A methionine on a helix of the MqsA family antitoxin, the antidote half of a type II toxin-antitoxin system from Pseudomonadota, lay at the heart of the site addressed by this nanobody. Beside the helix ran a short strand.

Target sequence: MKCPVCGAADLVHDTRDVPYAYKGETILIKHVTGEFCSSCSESVLDLAESDRVMKEMREFSKRVGAPRQL

Starting nanobody: EVQLQASGGGLVQPGGSLRLSCAASGISFSDYHTSWYRQAPGKQREVVATIEGESITAYQDSVEGRFTISRDMAKNTVYLQMNSLKPEDTAVYFCNAQDIADENIQYWGQGTQVTVSS

Co-folded model of the target and the binder:
Amino acid sequence: MKCPVCGAADLVHDTRDVPYAYKGETILIKHVTGEFCSSCSESVLDLAESDRVMKEMREFSKRVGAPRQL
Amino acid sequence: EVQLQASGGGLVQPGGSLRLSCAASGISFSDYHTSWYRQAPGKQREVVATIEGESITAYQDSVEGRFTISRDMAKNTVYLQMNSLKPEDTAVYFCNAQDIADENIQYWGQGTQVTVSS
Repeated sequence: MKCPVCGAADLVHDTRDVPYAYKGETILIKHVTGEFCSSCSESVLDLAESDRVMKEMREFSKRVGAPRQL
Repeated sequence: EVQLQASGGGLVQPGGSLRLSCAASGISFSDYHTSWYRQAPGKQREVVATIEGESITAYQDSVEGRFTISRDMAKNTVYLQMNSLKPEDTAVYFCNAQDIADENIQYWGQGTQVTVSS
């Protein structure tokens, strides 16, 4: 119920778009469902949603770090 | 050289608490997905908790609400706070850091034993 990181606020179950930045580039990860802290930026996902989000982060990060194709 | 140093395990009674630590040198955790895994005797290693990016966390259903993964970037250290421990939490716990862009680049800490027994 309470945010496990800050302890100041309850987690709120929601579906939100979550920004992710990697090496100066930003993507918006769509439709992330989980528990969000109303006081800090912490979020808690189940493992299945976390796996989906991690794969999106990795695909984005590979593009940012990839050699130019031209 | 990259090193992950895990510590904080021990013997504790059911309902007790422990805090595991994993300090890194040679990498910054900000560039890695960081996780705690555990392995009980005769079982496969399983993910317990993970941090993705800066502040997205996830937990195995059996530990959610009892365990908290966190990190302190000033100390380059990842923690696992384990509360309300049960005998089924008995395992060797491992920290892991996996490169965000290249899943083939990852590092493991040495295991730390957690034993929950009366």

Every structure and outcome here came from computational prediction, and none was tested experimentally. Residues are numbered sequentially along each chain, not by an antibody scheme.

That methionine, target Met54, and nearby Met57 lay against binder His33 in CDR1 and Glu52 in CDR2. CDR2 also paired with the backbone of target Ser43 and Leu45, while CDR3 reached target Tyr22, Arg58, Ser61 and Lys62. Swaps were always made in the binder, and each candidate was built on and compared with the reference, the best design up to then.

The first candidate, p.Glu52Leu, was predicted to strengthen binding. Glutamate had hydrogen-bonded to target Ser50 while lying against both methionines. Leucine gave up that bond, stayed against the same residues and added target Val53. A hydrocarbon side chain probably suited this greasy patch better than a charge, which is costly to bury. This candidate became the reference.

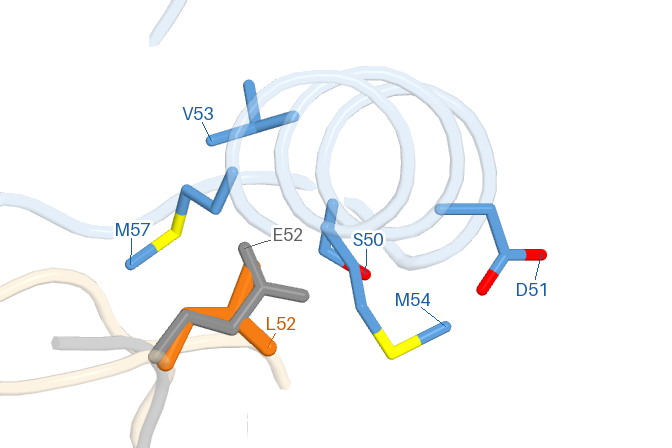
The p.Glu52Leu swap beside target Ser50, Val53, Met54 and Met57, with the old side chain gray, the new one orange and target residues blue. Throughout, dashed lines are the polar contacts of just the one model drawn; a bond that most other predictions lack is treated as absent in the text.

In CDR2, p.Ser55Tyr was predicted to be neutral. Serine had hydrogen-bonded to the backbone of target Ser41 and touched Glu42, whereas tyrosine simply rested against Ser41. The backbone bond to target Ser43 survived and may have mattered more than either side chain. The reference stood.

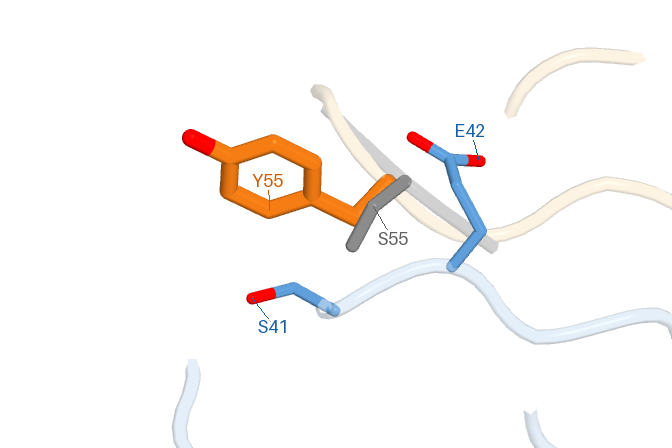
The p.Ser55Tyr swap near target Ser41 and Glu42.

With p.Leu52Ile, p.Ser55Gln, p.Ile56Val and p.Thr57Val together, predicted affinity was lower. Isoleucine lost target Val53, glutamine lost Ser41 and Glu42, and Val56 still touched target Leu45. Binder Val57 gained target Val44 but lacked threonine's hydroxyl bond to the Ser43 backbone. No single loss could be blamed, and all four swaps were dropped.

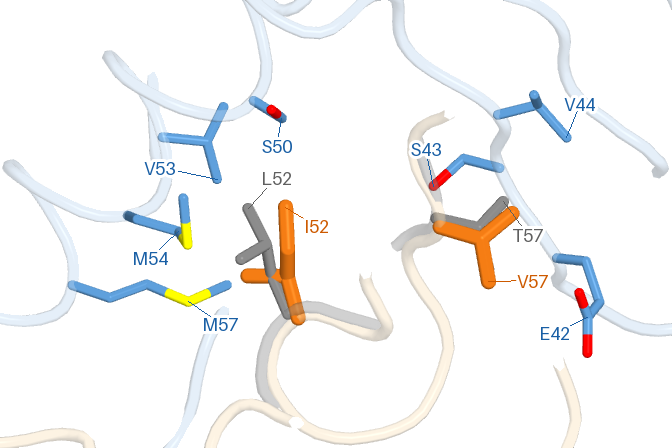
The p.Leu52Ile and p.Thr57Val swaps with target Ser43, Val44, Val53 and Met54.

The p.Ser55Asp candidate left predicted affinity about unchanged. Aspartate hydrogen-bonded to target Ser41, as serine had, but brought a negative charge near Glu42. Any repulsion was apparently small or offset, and serine stayed.

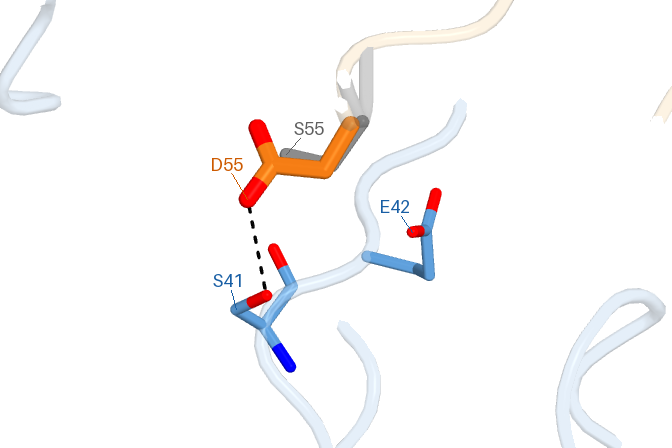
The p.Ser55Asp swap near target Ser41 and Glu42.

Further along CDR2, p.Tyr59Phe was predicted to be neutral. Either ring lay against target Val44, suggesting that the hydroxyl contributed little. Tyrosine was retained.

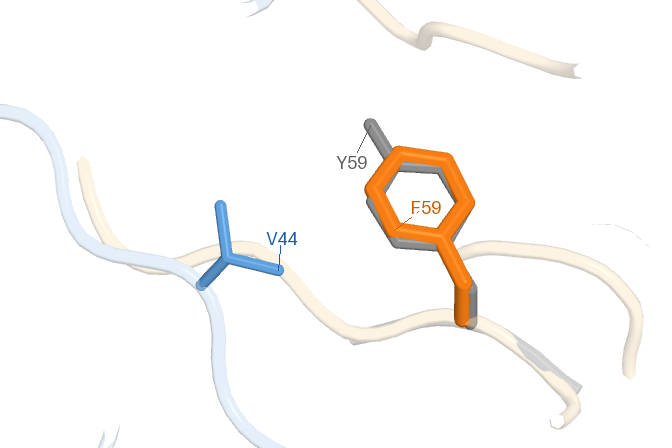
The p.Tyr59Phe swap beside target Val44.

Combining p.Ser28Thr, p.His33Phe, p.Ile56Thr and p.Asn104Asp was predicted to be beneficial. Phenylalanine kept histidine's contacts with the target methionines and extended to Arg58. Binder Thr56 still touched target Leu45, and its hydroxyl allowed a hydrogen bond to Ser43. Binder positions 28 and 104 made no lasting contact before or after.

Elsewhere, binder Asp31 gained a salt bridge to target Lys23, binder Thr50 met target Met54, and a hydrogen bond to target Ser43 was gained at binder Ser55 and lost at Thr57. Positions 33 and 56 were plausible contributors, though neither was isolated. All four swaps entered the reference.

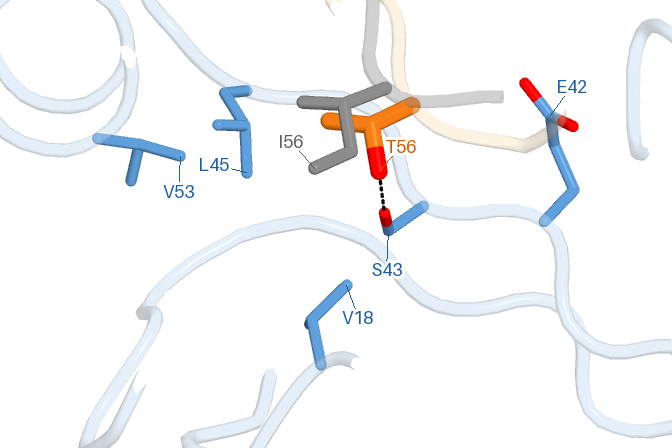
The p.Ile56Thr swap with target Val18, Ser43 and Leu45.

Predicted affinity was higher for the pair p.Gly53Ser and p.Ala101Val. Where glycine had made no consistent contact, serine touched target Tyr20. In CDR3, valine kept alanine's contacts with target Ser61 and Lys62 and also reached Tyr22. Each modest enlargement may have filled space beside an aromatic ring, and both were carried forward.

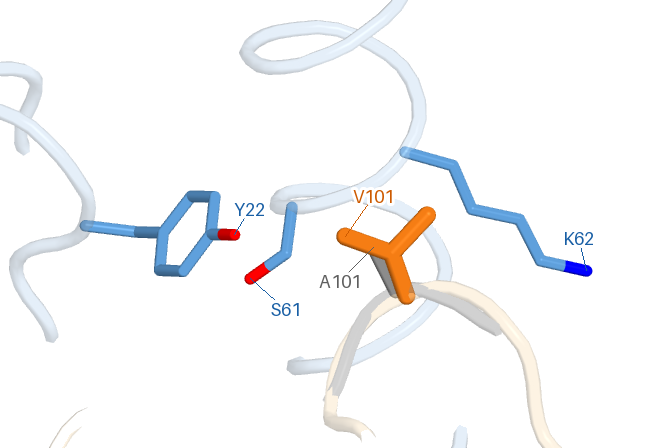
The p.Ala101Val swap among target Tyr22, Ser61 and Lys62.

A candidate carrying p.Phe33Tyr, p.Leu52Asn, p.Tyr59Ile and p.Val101Gln was predicted to weaken binding greatly. Asparagine hydrogen-bonded to target Ser50 but abandoned Val53 and Met54, and Tyr33 lost target Met57. Binder Ile59 preserved the old contacts, while Tyr33 and Gln101 added bonds to the target backbone at Arg58 and Ser61, respectively. New hydrogen bonds apparently could not repay the lost nonpolar contact, and the reference stood.

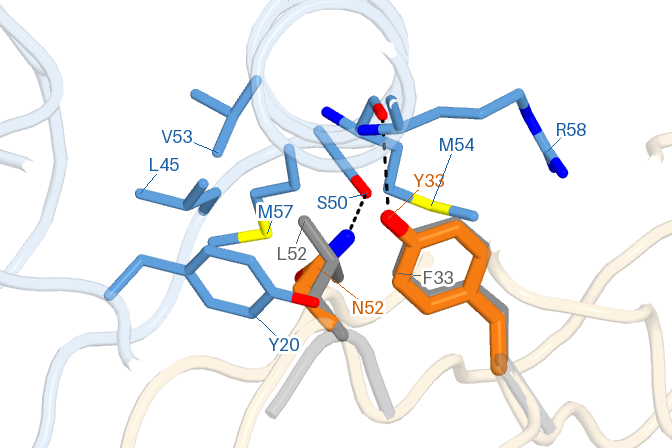
The p.Leu52Asn and p.Phe33Tyr swaps with target Ser50, Met54, Met57 and Arg58.

Tried on the updated reference, p.Tyr59Phe was predicted to make little difference. Both residues touched target Val44 and made a backbone bond to Leu45, neither of which needed the hydroxyl. The swap was not adopted.

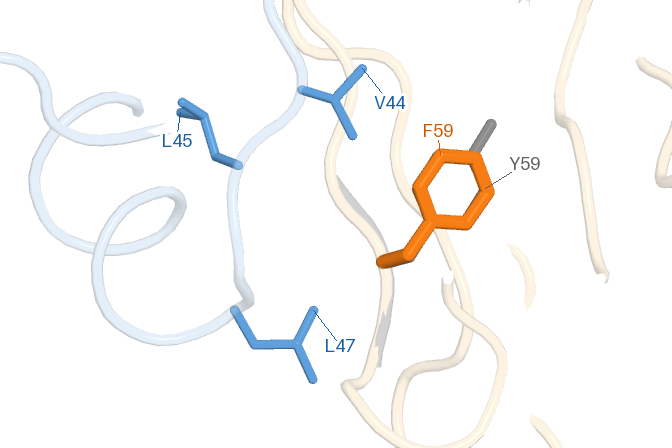
The p.Tyr59Phe swap near target Val44, Leu45 and Leu47.

For p.Leu52Phe with p.Val101Asn, predicted affinity was much lower. Phenylalanine, although larger than leucine, missed target Val53. Asparagine hydrogen-bonded to target Tyr22 and the Lys62 backbone but no longer nestled against Lys62. A poorly fitting ring, a partly buried amide or both could have been responsible, and neither swap was kept.

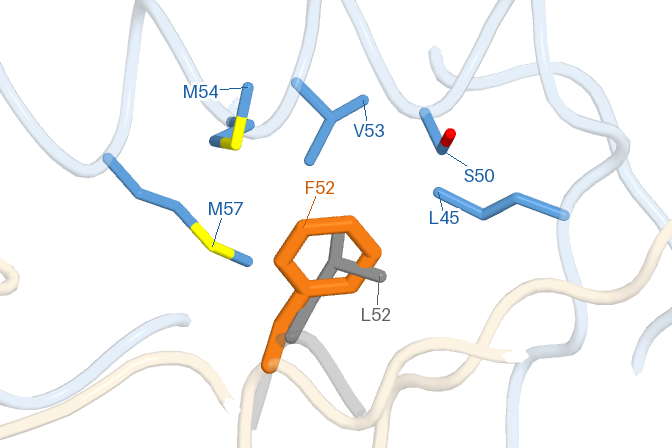
The p.Leu52Phe swap facing target Ser50, Val53, Met54 and Met57.

The set p.Phe33Asn, p.Leu52Met, p.Ser53Gly and p.Thr56Ile was predicted to be strongly deleterious. Asparagine only grazed target Met54 and Arg58, methionine missed target Val53, and glycine scarcely reached Tyr20. Isoleucine gained target Val18 but gave up the bond to Ser43. Thinner coverage of the helix probably contributed, and the set was discarded.

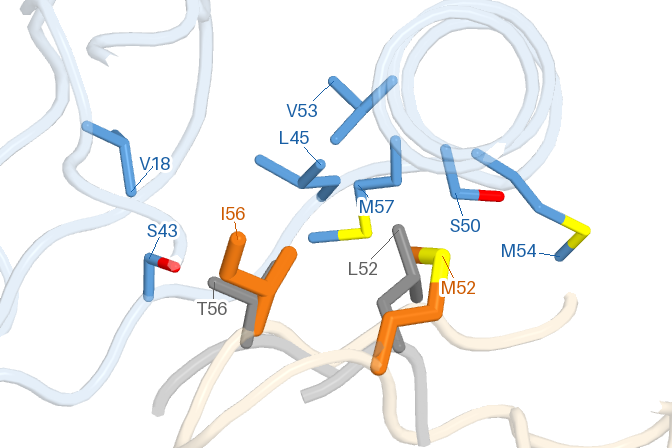
The p.Leu52Met and p.Thr56Ile swaps with target Val18, Ser43, Leu45 and Val53.

Together, p.Phe33Trp and p.Tyr59Val were predicted to be neutral. Tryptophan covered target Met54, Met57 and Arg58 as phenylalanine had, suggesting room for a larger ring. Valine lost target Val44 but kept the backbone bond to Leu45. Opposing effects could have cancelled, and the reference remained.

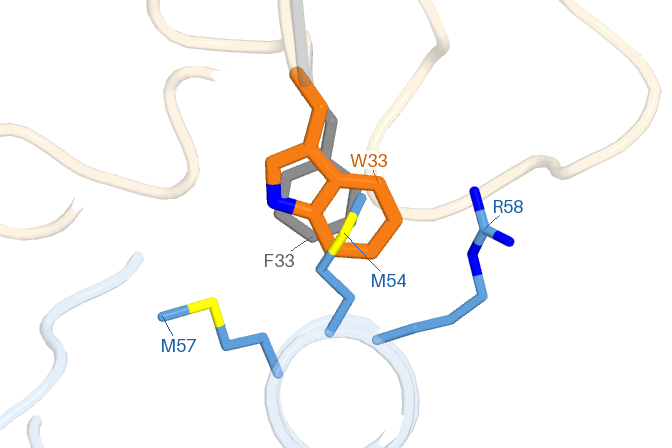
The p.Phe33Trp swap against target Met54, Met57 and Arg58.

Pairing p.Ser55Asn with p.Tyr59Ile gave similar predicted affinity. Asparagine added a hydrogen bond to target Ser41, isoleucine touched Val44 as tyrosine had, and backbone pairing persisted at both positions. The extra bond may have merely replaced one to water. Neither swap was retained.

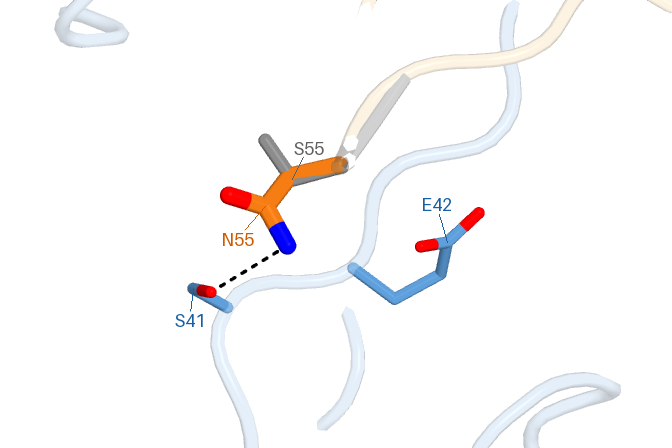
The p.Ser55Asn swap near target Ser41 and Glu42.

Introducing p.Phe33His, p.Leu52Met, p.Ser53Gly and p.Ala58Gly was predicted to weaken binding sharply. Histidine lost target Arg58 and methionine lost Val53. The glycines only skimmed target Tyr20 and Leu45, where serine and alanine had rested. Several small gaps, and perhaps a floppier CDR2, may have added up. The reference was unchanged.

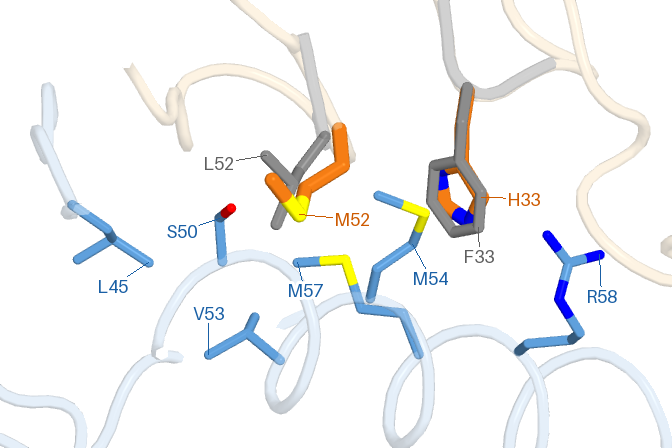
The p.Leu52Met and p.Phe33His swaps with target Val53, Met54, Met57 and Arg58.

With p.Leu52Phe, p.Ser55Val, p.Ile100Leu and p.Val101Tyr, predicted affinity fell steeply. Phenylalanine again missed target Val53, while Val55 kept its backbone bonds. Tyrosine traded target Tyr22 for Gly65, and both the backbone bond from binder position 100 and the salt bridge from binder Glu103 to target Arg58 disappeared. The bulky ring may have displaced CDR3. The candidate was set aside.

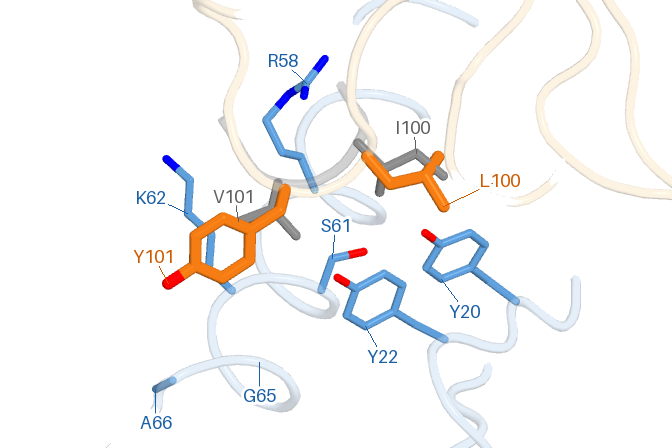
The p.Val101Tyr and p.Ile100Leu swaps among target Tyr22, Arg58, Lys62 and Gly65.

Four CDR2 swaps, p.Leu52Val, p.Thr56Pro, p.Thr57Ile and p.Ala58Val, were predicted to be highly deleterious. The shorter Val52 retained only target Met57, and Val58 shifted from target Leu45 to Leu47 and Ser50. Binder Ile57 kept its backbone pairing, but Pro56 and unchanged Ser55 lost their bonds to target Ser43. Proline may have distorted the strand, and none of the swaps was kept.

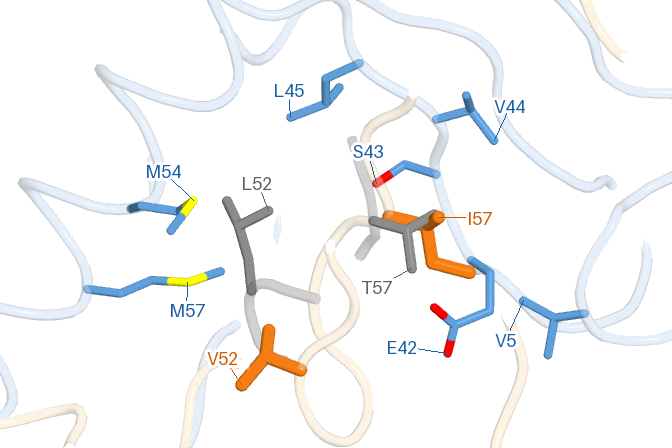
The p.Thr57Ile and p.Leu52Val swaps with target Ser43, Leu45, Met54 and Met57.

The combination of p.Leu52Gly, p.Tyr59Lys, p.Val101Leu and p.Glu103Ile had far lower predicted affinity. Glycine surrendered all of leucine's helix contacts. Lysine formed a salt bridge with target Asp51 but lost Val44 and the backbone bond to Leu45. Binder Leu101 and Ile100 both lost target Tyr22, and uncharged Ile103 could not form the salt bridge to target Arg58. With so many losses, no one cause could be assigned, and the reference stood.

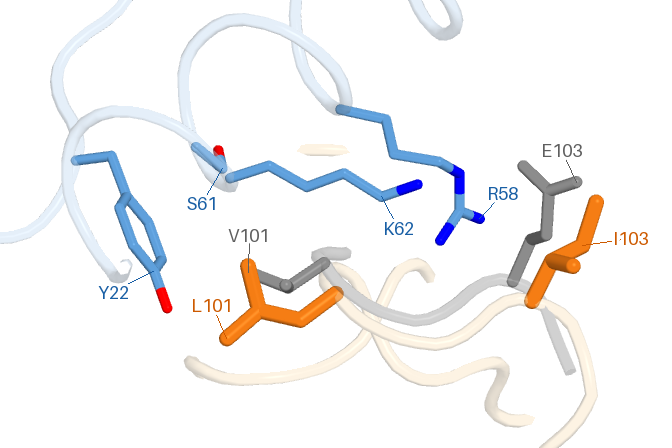
The p.Val101Leu and p.Glu103Ile swaps near target Tyr22, Arg58, Ser61 and Lys62.

The best design overall was therefore the seventh candidate, carrying p.Ser28Thr, p.His33Phe, p.Glu52Leu, p.Gly53Ser, p.Ile56Thr, p.Ala101Val and p.Asn104Asp. It was predicted to bind far more strongly than the starting nanobody, although confidence in its modelled interface was only moderate.

Final nanobody: EVQLQASGGGLVQPGGSLRLSCAASGITFSDYFTSWYRQAPGKQREVVATILSESTTAYQDSVEGRFTISRDMAKNTVYLQMNSLKPEDTAVYFCNAQDIVDEDIQYWGQGTQVTVSS

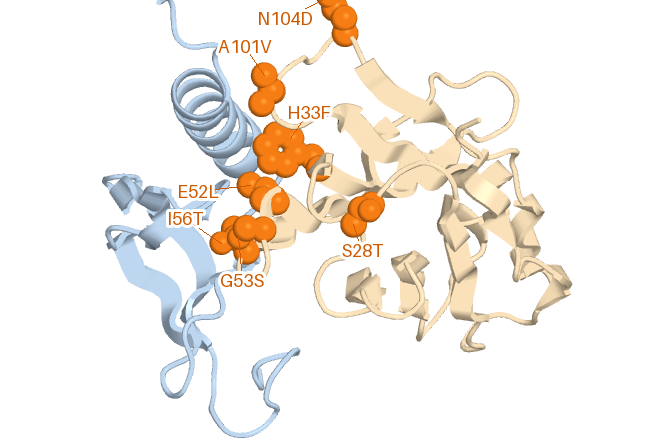
The whole final complex, with the target pale blue, the binder pale orange and side chains that differ from the start as orange spheres.

Most directly, the predictions favored leucine at binder position 52, the only residue tried there that reached target Val53 as well as Met54 and Met57. On evidence from combined swaps, they also favored a large nonpolar ring at 33 spanning those methionines and Arg58, serine at 53 beside target Tyr20, threonine at 56 beside target Ser43 and a compact valine at 101 against target Tyr22. The favored design kept CDR2 paired with the target strand and offered acidic Asp31 and Glu103 to target Lys23 and Arg58.

Binder positions 55 and 59 accepted varied side chains while their backbone bonds held. The predictions disfavored combinations that uncovered the methionine patch, traded nonpolar contact for hydrogen bonds, put proline in the paired strand or pulled CDR3 away from target Tyr22 and Arg58.